# Editing an antibody Fv against Ruminococcus TnpW

The starting design was a 229-residue antibody Fv modelled against the transposon-encoded protein TnpW from Ruminococcus. It sat across the target's N-terminal loop and reached a helix later in the chain.

Target sequence, possibly one domain of the protein: MSLFRKDKPRKPPADCEGLEVRIESSTCTGEKTIGFFDPNTRKLKYTELVRAQDDIDAFCEKYGVTIKK

Starting design: VH: EVQLVESGGDLVKPGGSLKLSCAASRFTISRFPTSWVRQTPDKRLEWVATILRNPNNLYYPDSVKGRFTISRDNAKNTLYLQMSSLRSEDTAMYYCARALGDYLDYWGQGTSVTVSS VL: DVVMTQTPLSLPVSLGDQASISCRSSQSLVDDDGNNLLHWYLQKPGQSPKVLMYKASNRASGVSDRFSGSGSGTDFTLKISRVEAEDLGVYFCSQTMEDHVTFGAGTKLELK

Structure prediction before any mutation:
């Protein structure tokens, strides 16, 4: 019913259900990304740029997930 | 800190067109709903457009529907408002604003649009 | 459209006074989760609007506890316990129900 919440939160992608959400930084640029940690490849999937805490919160709401700790 | 900077306001004649830009800093624009809100000369606030995180979810009041188009360019981290068929009542200060949850938590400084013969 | 009616439109005060601003909507602003989708913004002279209160009674970050919001459904009130010079400006209520955002006409808080 809220205008700004009409984009209902989505589930994690099917291949990411149950995966840990992590934030990684590039040592070259310092850019931060958030994504689902794939234990098979040891890489993040479905990554998005993080410029501030609000970007972390938006990712978590989008996929209905939380970050440990 | 989150920052929004509008540009592109100008003096235009009735029936003209104008495209406003809003550059976002320190947050990813595609991850939050964003809106254009205008303040008319009598100081009233009027909402004119919203784009949600899904870019196909666009909302407008009847007063601008069909004449204004909100869009964004994720690569440039920029929100746009394309205005056409401008009328004198479109004269206002145009603000872009970010939504957090249910409300507009950050507003830009505004860009002035004047529609006059 | 949801019509938002603010009273008074002008509120002259002395510093240290209590102030009370009313906002009334033409429709209920209660969403499916029980939240009142009514928000308050303050526009200080020469500045853009800035969020003051959200969902009727929650203060935005950095807002003094001298501000409190109350009300539910269609009738809402913003109170300032002791007016300071930094509080002067125009207060707008706003609703975000359904497909539209609408604003009240504003209440100008000014010195007598």
């Amino acid at each position: 019913m809220s205008l700004f919440r009409k984009d209902k939160p989505r589930k994690p992608p099917a291949d990411c259900e149950g995966l840990e959400v992590r934030i990684e930084s590039s040592t070259c640029t310092g850019e931060k990304t958030i994504g689902f940690f794939d234990p098979n490849t040891r890489k993040l999937k479905y990554t998005e740029l993080v410029r501030a805490q609000d970007d972390i919160d938006a990712f978590c709401e989008k996929y209905g997930v939380t970050i440990k700790k | 800190e989150v920052q929004l900077v509008e540009s592109g306001g100008d003096l235009v004649k009735p029936g003209g067109s104008l495209k406003l830009s809003c550059a976002a800093s320190r947050f990813t624009i595609s991850r939050f709903p964003t809106s254009w809100v205008r303040q008319t000369p009598d100081k009233r606030l009027e909402w004119v457009a919203t784009i949600l995180r899904n870019p196909n979810n666009l909302y407008y009041p009847d007063s601008v529907k069909g004449r204004f188009t909100i869009s964004r360019d994720n690569a440039k981290n920029t929100l746009y408002l394309q205005m056409s068929s401008l009328r004198s009542e479109d004269t206002a200060m145009y603000y872009c604003a970010r939504a957090l949850g249910d409300y507009l938590d950050y507003w830009g400084q505004g860009t002035s649009v004047t529609v006059s013969s | 459209d949801v019509v938002m009616t603010q009273t008074p439109l002008s509120l002259p005060v002395s510093l240290g006074d209590q102030a009370s601003i009313s906002c009334r909507s033409s429709q209920s602003l209660v969403d499916d989760d029980g939240n009142n989708l009514l928000h308050w913004y303050l526009q200080k002279p020469g500045q853009s609007p800035k969020v003051l209160m959200y969902k009727a009674s929650n203060r935005a970050s950095g807002v003094s506890d001298r501000f409190s919001g109350s009300g539910s459904g269609t009738d809402f009130t913003l109170k300032i316990s002791r007016v300071e010079a930094e509080d002067l400006g125009v207060y707008f209520c706003s609703q975000t129900m359904e497909d539209h955002v609408t604003f009240g006409a504003g209440t100008k808080l000014e010195l007598k």

Binder residues carry HC (heavy chain) or LC (light chain), and residues with neither prefix belong to the target. Numbering is sequential along each chain and follows no antibody scheme.

The target's L3 lay against HC W47, HC T50 and HC Y59, while F4 was surrounded by residues including HC P33, HC L52, HC A99 and HC L104. HC D102 formed a salt bridge with R5, LC D99 formed one with K6, and CDR-H2 hydrogen-bonded to D7. Further along the target, HC R31 paired with E48 and HC R98 with D54.

All structures were computed, and every effect reported comes from a prediction model's assessment of the interface, not from measurement. Each variant was made from the best design so far, the incumbent, and compared with it.

## HC Y59M

With HC Y59M in CDR-H2, the variant was predicted to bind about as well as the starting design. The tyrosine had rested against L3 and K6. The variant could not be placed reliably, so whether methionine replaced those contacts was unclear. The starting design remained the incumbent.

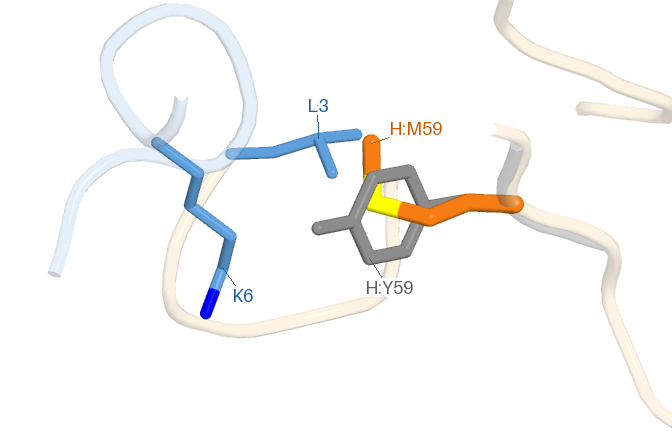
HC Y59M is overlaid on the earlier pose, with the old side chain gray, the new one orange, and target L3 and K6 blue. These views use one predicted model apiece and draw its polar contacts as dashes; the discussion ignores those that don't recur across predictions.

## HC G101M

HC G101M in CDR-H3 was predicted to bind better. Glycine had only grazed F4 and R5, whereas methionine lay against the strand residues G64 and V65 and made a backbone hydrogen bond to E61. Its long nonpolar side chain probably reached a surface that glycine could not. HC F32 and HC L100 also gained contact with E61, and HC R31 traded its salt bridge with E48 for one with D54. This variant became the incumbent.

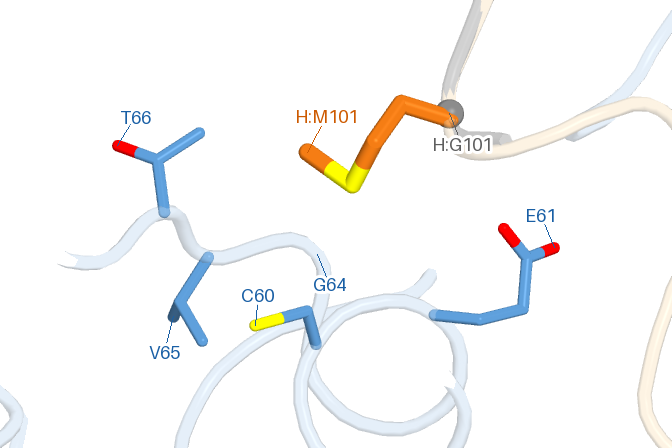
HC G101M is shown in the new pose with target C60, E61, G64, V65 and T66.

## HC R31E and LC S61A

Combining HC R31E in CDR-H1 with LC S61A in CDR-L2 gave a variant predicted to bind worse. The arginine had paired with D54 and D55 and touched A58; glutamate paired with K62 instead. HC F27 and HC F32 lost helix contacts, although HC R53 gained a salt bridge with D7. The LC position was marginal before and after, making charge reversal beside the acidic helix the likelier cause. Neither edit was kept.

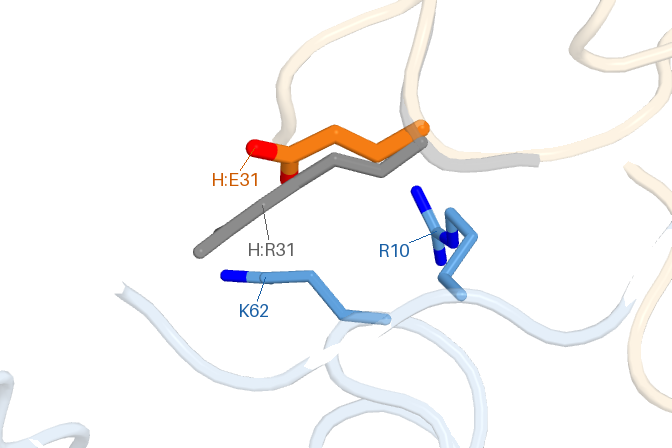
HC R31E is shown in the new pose with target R10 and K62.

## HC R31E and HC Y59Q

Paired with HC Y59Q in CDR-H2, HC R31E was again predicted to bind worse than the incumbent. Glutamate turned to K62, and the same helix contacts disappeared. Glutamine preserved the tyrosine's contact with L3 but not with K6. The repeated pattern pointed to the charge reversal, though it was never tested alone. Both edits were dropped.

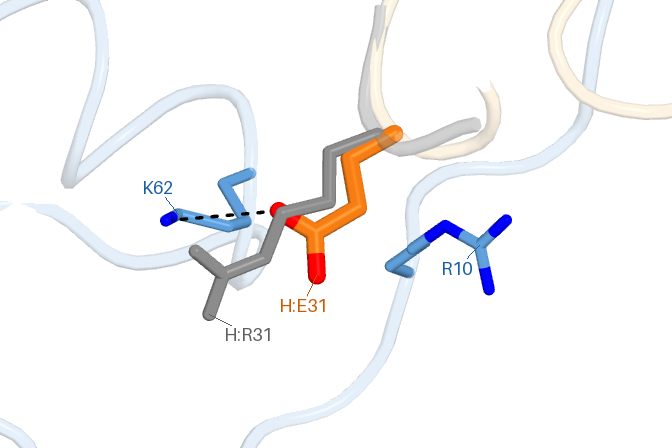
HC R31E appears with target R10 and K62 in this variant's pose.

## HC M101S

The CDR-H3 edit HC M101S was predicted to bind worse. Serine only brushed F4, giving up the contacts with G64 and V65 and the hydrogen bond to E61. A new salt bridge from LC D31 to R5 did not compensate. Like glycine, serine seemed too short to reach the strand, and methionine stayed.

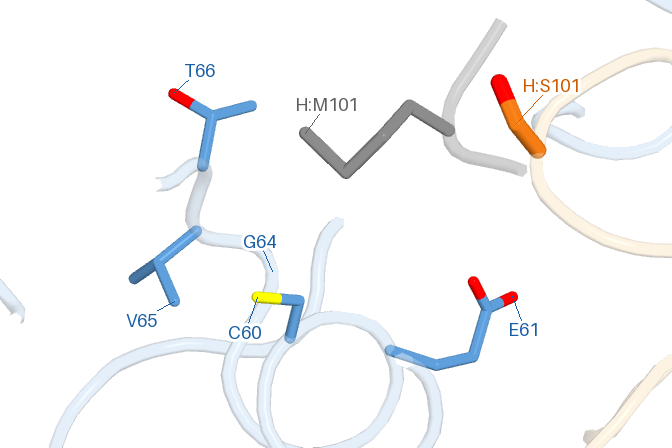
HC M101S is shown with target C60, E61, G64, V65 and T66.

## HC P33A, HC N54R and LC L37G

A variant carrying HC P33A in CDR-H1, HC N54R in CDR-H2 and LC L37G in CDR-L1 was predicted to bind worse. Alanine still touched F4. Arginine kept the backbone hydrogen bond to D7 but brought positive charge near K8, and glycine lost the leucine's contact with S2. Salt bridges also shifted, with HC R53 and LC D31 gaining partners and HC D102 losing R5. Repulsion or lost packing could have contributed, and the incumbent stood.

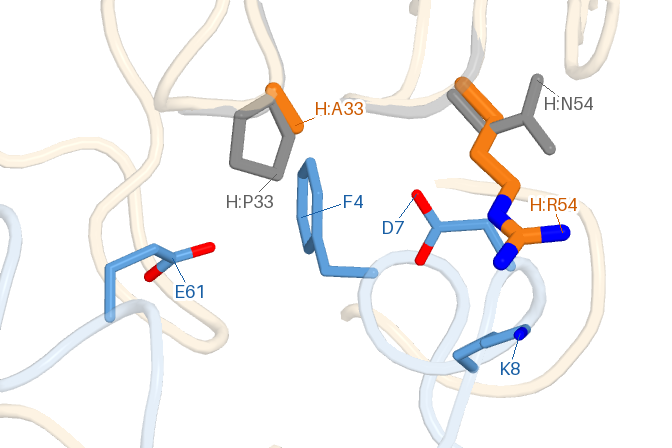
HC N54R and HC P33A are shown with target F4, D7, K8 and E61.

## HC R31W, HC P33A and LC L37R

Together, HC R31W and HC P33A in CDR-H1 and LC L37R in CDR-L1 were predicted to bind worse. Tryptophan forfeited the salt bridges with D54 and D55 and scarcely reached E61 and K62. Alanine retained F4, while the LC arginine retained S2 but sat near the like-charged R5. Poorer charge matching at both sites was a plausible cause. The variant was discarded.

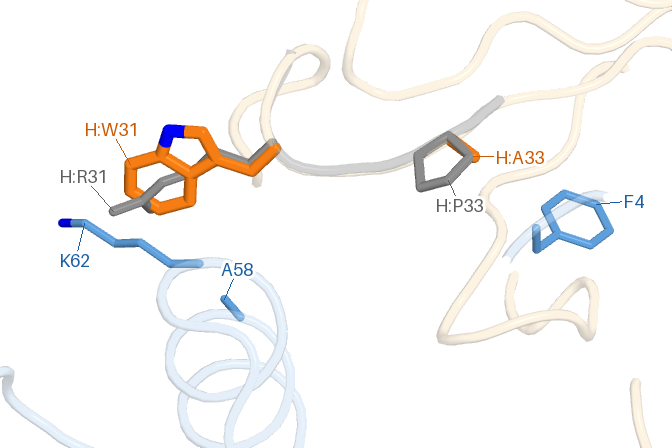
HC R31W and HC P33A are shown in the new pose with target F4, A58 and K62.

## HC S35D and HC A99P

With HC S35D in CDR-H1 and HC A99P in CDR-H3, the Fv was predicted to bind worse. The alanine had lain against F4, with the serine just within reach of it. No dependable pose emerged for the variant. A charge beside the aromatic ring or a proline-constrained loop might have disturbed the pocket. Neither edit was carried forward.

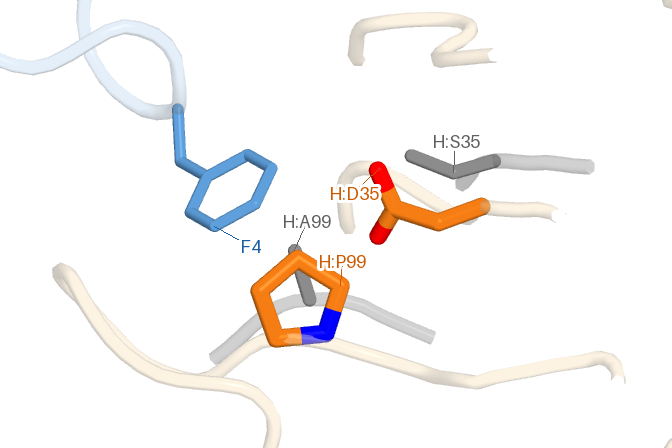
HC A99P and HC S35D are shown with target F4.

## HC R98H, HC M101K and LC H100V

HC R98H and HC M101K in CDR-H3, joined by LC H100V in CDR-L3, were predicted to bind worse. HC R98 had formed a salt bridge with D57, but histidine held no stable contact. Lysine lost the methionine's hold on E61, G64 and V65, and the LC position stayed at the fringe of L3. CDR-H1 lost helix contacts too. Either HC edit could have accounted for the result, and the incumbent was retained.

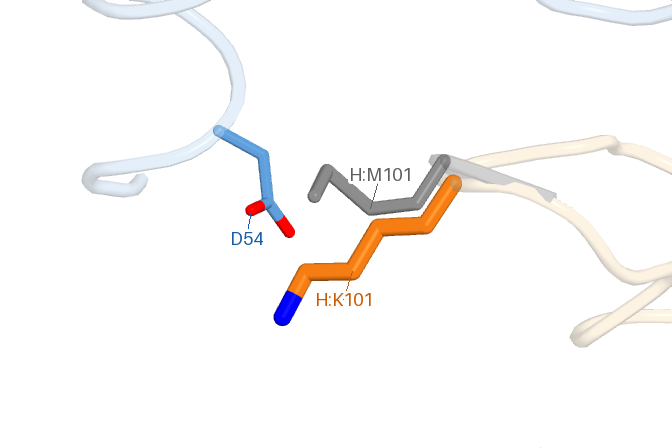
HC M101K is shown in the new pose with target D54.

## HC R31K and HC L52A

The variant with HC R31K in CDR-H1 and HC L52A in CDR-H2 was predicted to bind far worse. Arginine had engaged D54, D55 and A58, and leucine had spanned F4, K6 and D7. Since lysine preserved the charge, losing the leucine's bulk was a plausible cause, but the edits were not separated and the new pose was too uncertain to interpret. Both were dropped.

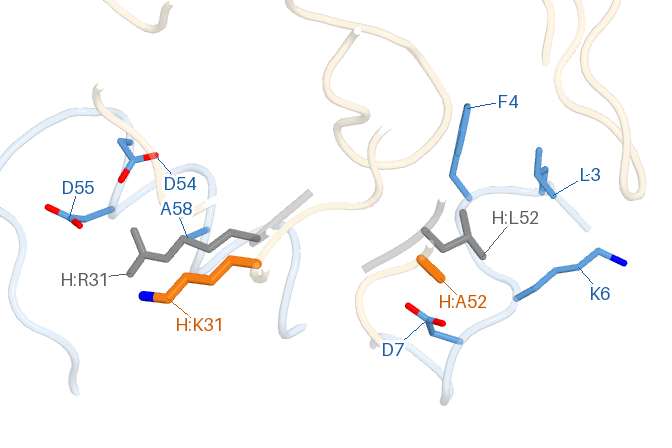
HC R31K and HC L52A are shown with target L3, F4, K6, D7, D54, D55 and A58.

## HC L52Y, HC R98Y and HC L104Q

HC L52Y in CDR-H2, with HC R98Y and HC L104Q in CDR-H3, was predicted to bind far worse. Both leucines had lined the F4 pocket, and the arginine had paired with D57. Crowding, added polarity and lost charge were all possible causes, but without a reliable pose they could not be distinguished. The incumbent was unchanged.

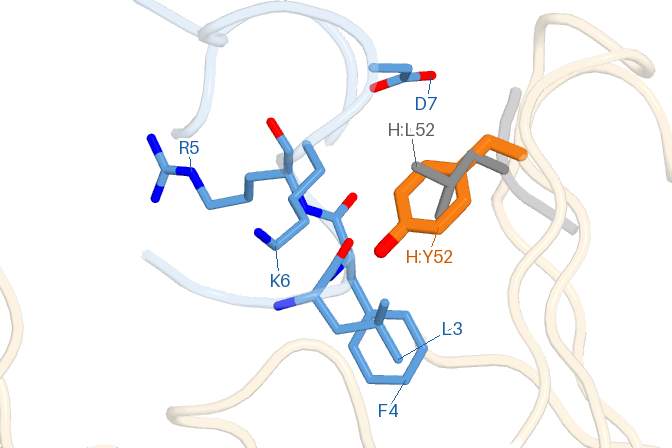
HC L52Y is overlaid on the earlier pose with target L3, F4, R5, K6 and D7.

## HC R98W, HC D102H and LC D99S

After HC R98W and HC D102H in CDR-H3 and LC D99S in CDR-L3, the design was predicted to bind far worse. The original residues had formed salt bridges with D57, R5 and K6, respectively, and HC D102 had also hydrogen-bonded to S2. Removing these charges together probably cost too much, though the variant's placement was uncertain. None of the edits was kept.

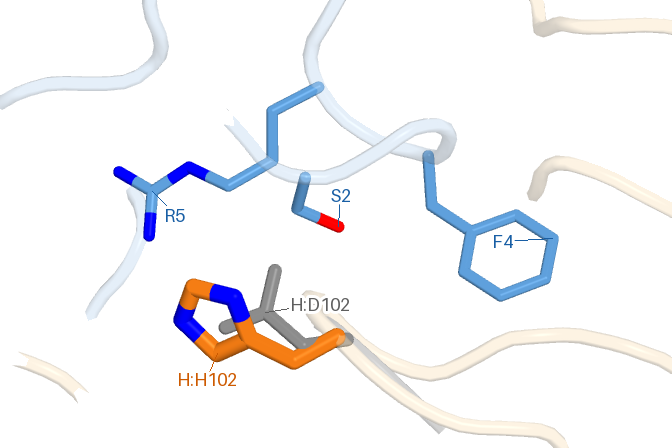
HC D102H is overlaid on the earlier pose with target S2, F4 and R5.

## HC F27S and HC T28N

The neighbouring CDR-H1 edits HC F27S and HC T28N were predicted to bind better. Phenylalanine had leaned on D54, which threonine had hardly reached. Serine now hydrogen-bonded to D54, as did the asparagine's backbone. HC F32 gained contact with D54 and HC R98 a salt bridge to it, while HC L100 lost E61. Polar partners appeared to suit this carboxylate better than an aromatic ring did. Both edits entered the incumbent.

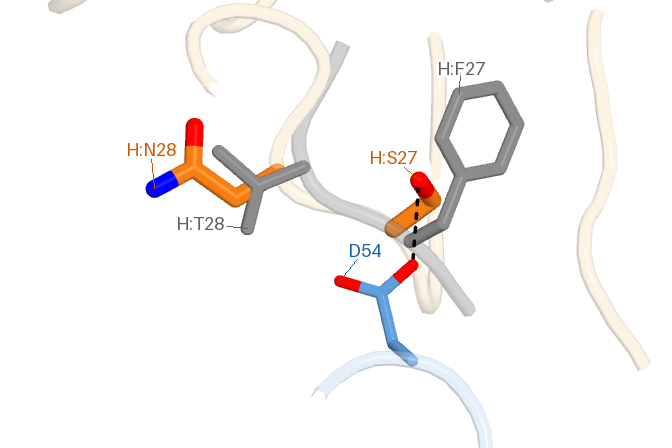
HC F27S and HC T28N are shown with target D54.

## HC N54E, LC M97A and LC E98S

A variant joining HC N54E in CDR-H2 to LC M97A and LC E98S in CDR-L3 was predicted to bind better. The HC position kept its backbone hydrogen bond to D7, and alanine, like methionine, only skimmed M1. Serine lost the former glutamate's backbone hydrogen bonds with M1 and L3 and its salt bridge with K6. These contacts did not explain the gain. All three edits were carried forward.

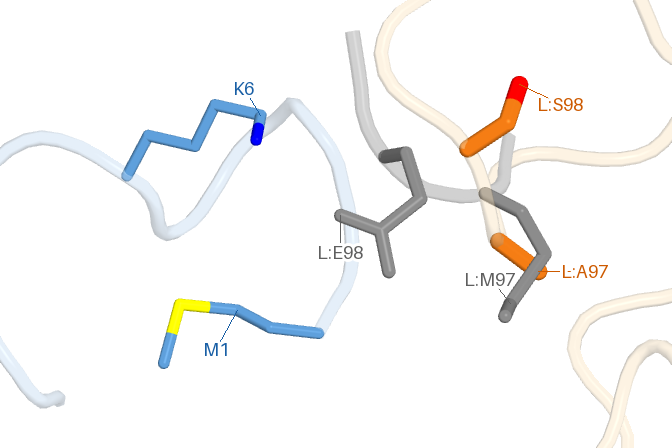
LC E98S and LC M97A are shown with target M1 and K6.

## HC F32Y

HC F32Y in CDR-H1 was predicted to bind worse. Both rings lay along D54, D57, A58 and E61, and tyrosine added hydrogen bonds to D54 and A58. The contacts thus offered no clear reason, although burying a hydroxyl may have cost more than those bonds returned. Phenylalanine stayed.

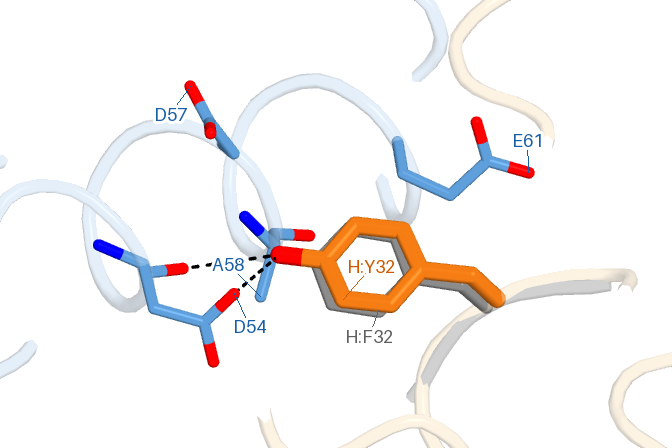
HC F32Y is shown with target D54, D57, A58 and E61.

## HC L104V

With HC L104V in CDR-H3, predicted binding was essentially unchanged. The shorter valine almost lost touch with F4, while HC D102 gained closer contact with R5. This part of the pocket seemed to tolerate a smaller nonpolar residue. The incumbent kept leucine.

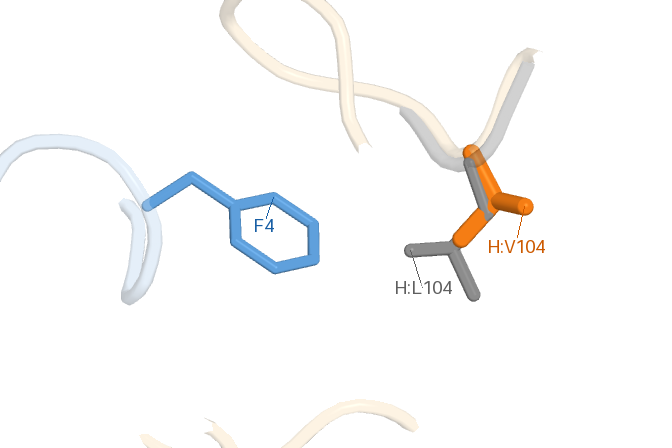
HC L104V is shown with target F4.

## HC S35Y and LC D99E

HC S35Y in CDR-H1 and LC D99E in CDR-L3 were together predicted to bind about as well as the incumbent. Tyrosine met F4 more fully than serine had. Glutamate kept the K6 salt bridge and added contact with L3 and a backbone hydrogen bond with M1. However, HC W47 lost L3, and HC T50 and HC L52 lost F4, so gains and losses may have cancelled. Neither edit was adopted.

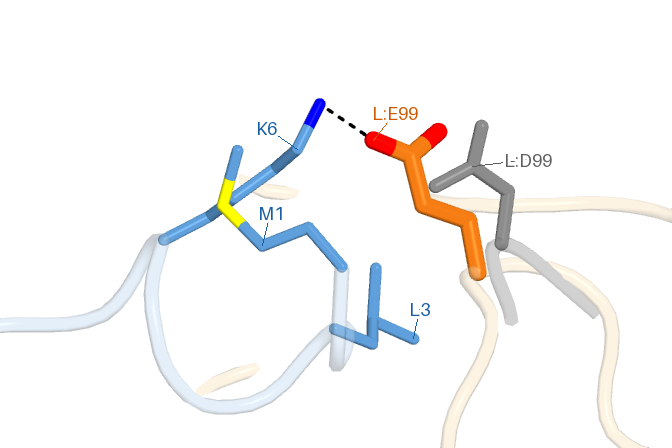
LC D99E is shown with target M1, L3 and K6.

## HC P33A, HC D105K and LC N35D

Combining HC P33A in CDR-H1, HC D105K in CDR-H3 and LC N35D in CDR-L1 gave a variant predicted to bind better. Lysine replaced a like-charge approach to D57 with a salt bridge. The new LC aspartate paired with R5, where asparagine had made no lasting contact. Alanine kept F4 but lost E61, which gained a salt bridge from HC R53. Since HC P33A had also appeared in two poorer variants, charge matching was the likelier explanation, though no edit was isolated. This variant became the incumbent.

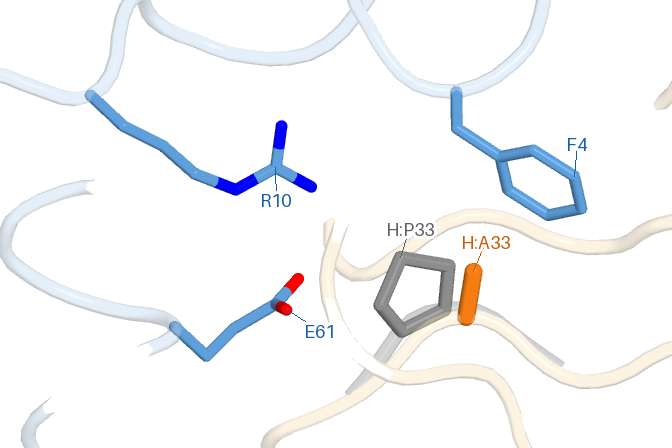
HC P33A is shown with target F4, R10 and E61.

## The resulting design

That last incumbent was the best design overall and was predicted to bind far better than the start, with a confidently modelled interface. It carried HC F27S, HC T28N, HC P33A, HC N54E, HC G101M, HC D105K, LC N35D, LC M97A and LC E98S.

Final design: VH: EVQLVESGGDLVKPGGSLKLSCAASRSNISRFATSWVRQTPDKRLEWVATILREPNNLYYPDSVKGRFTISRDNAKNTLYLQMSSLRSEDTAMYYCARALMDYLKYWGQGTSVTVSS VL: DVVMTQTPLSLPVSLGDQASISCRSSQSLVDDDGDNLLHWYLQKPGQSPKVLMYKASNRASGVSDRFSGSGSGTDFTLKISRVEAEDLGVYFCSQTASDHVTFGAGTKLELK

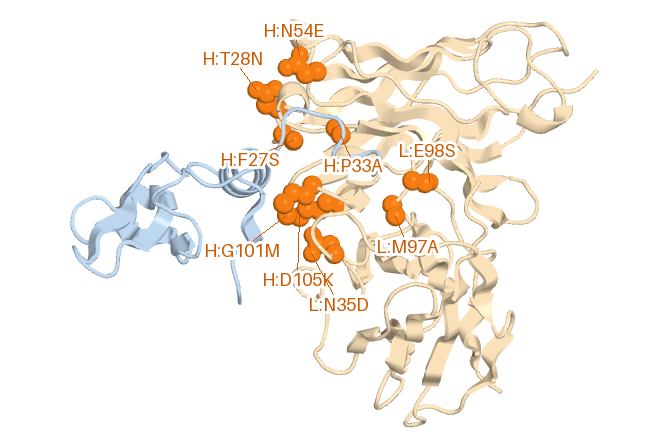
The whole final complex is shown with the target pale blue, the binder pale orange and the side chains that differ from the start as orange spheres.

## What TnpW wants from a binder

At the N-terminal loop, the predictions favored a largely nonpolar cradle for L3 and F4, including HC W47, HC L52 and HC A99, with CDR-H2 hydrogen bonds to D7. Acidic side chains met the loop's basic residues: HC D102, LC D31, LC D33 and LC D35 at R5, and LC D99 at K6.

At the acidic helix, they favored positive charge from HC R31, HC R98 and HC K105 facing D54, D55 and D57, and from HC R53 facing E61. They also favored the polar pair HC S27 and HC N28 beside D54, phenylalanine at HC 32, and methionine at HC 101 reaching the strand at G64.

Single edits argued against glycine or serine at HC 101 and tyrosine at HC 32. Combined edits argued, less directly, against replacing HC R31, HC L52 or HC R98, putting charge or proline in the F4 pocket, and stripping away the acidic partners of R5 and K6. Extra contacts alone did not ensure better predicted binding.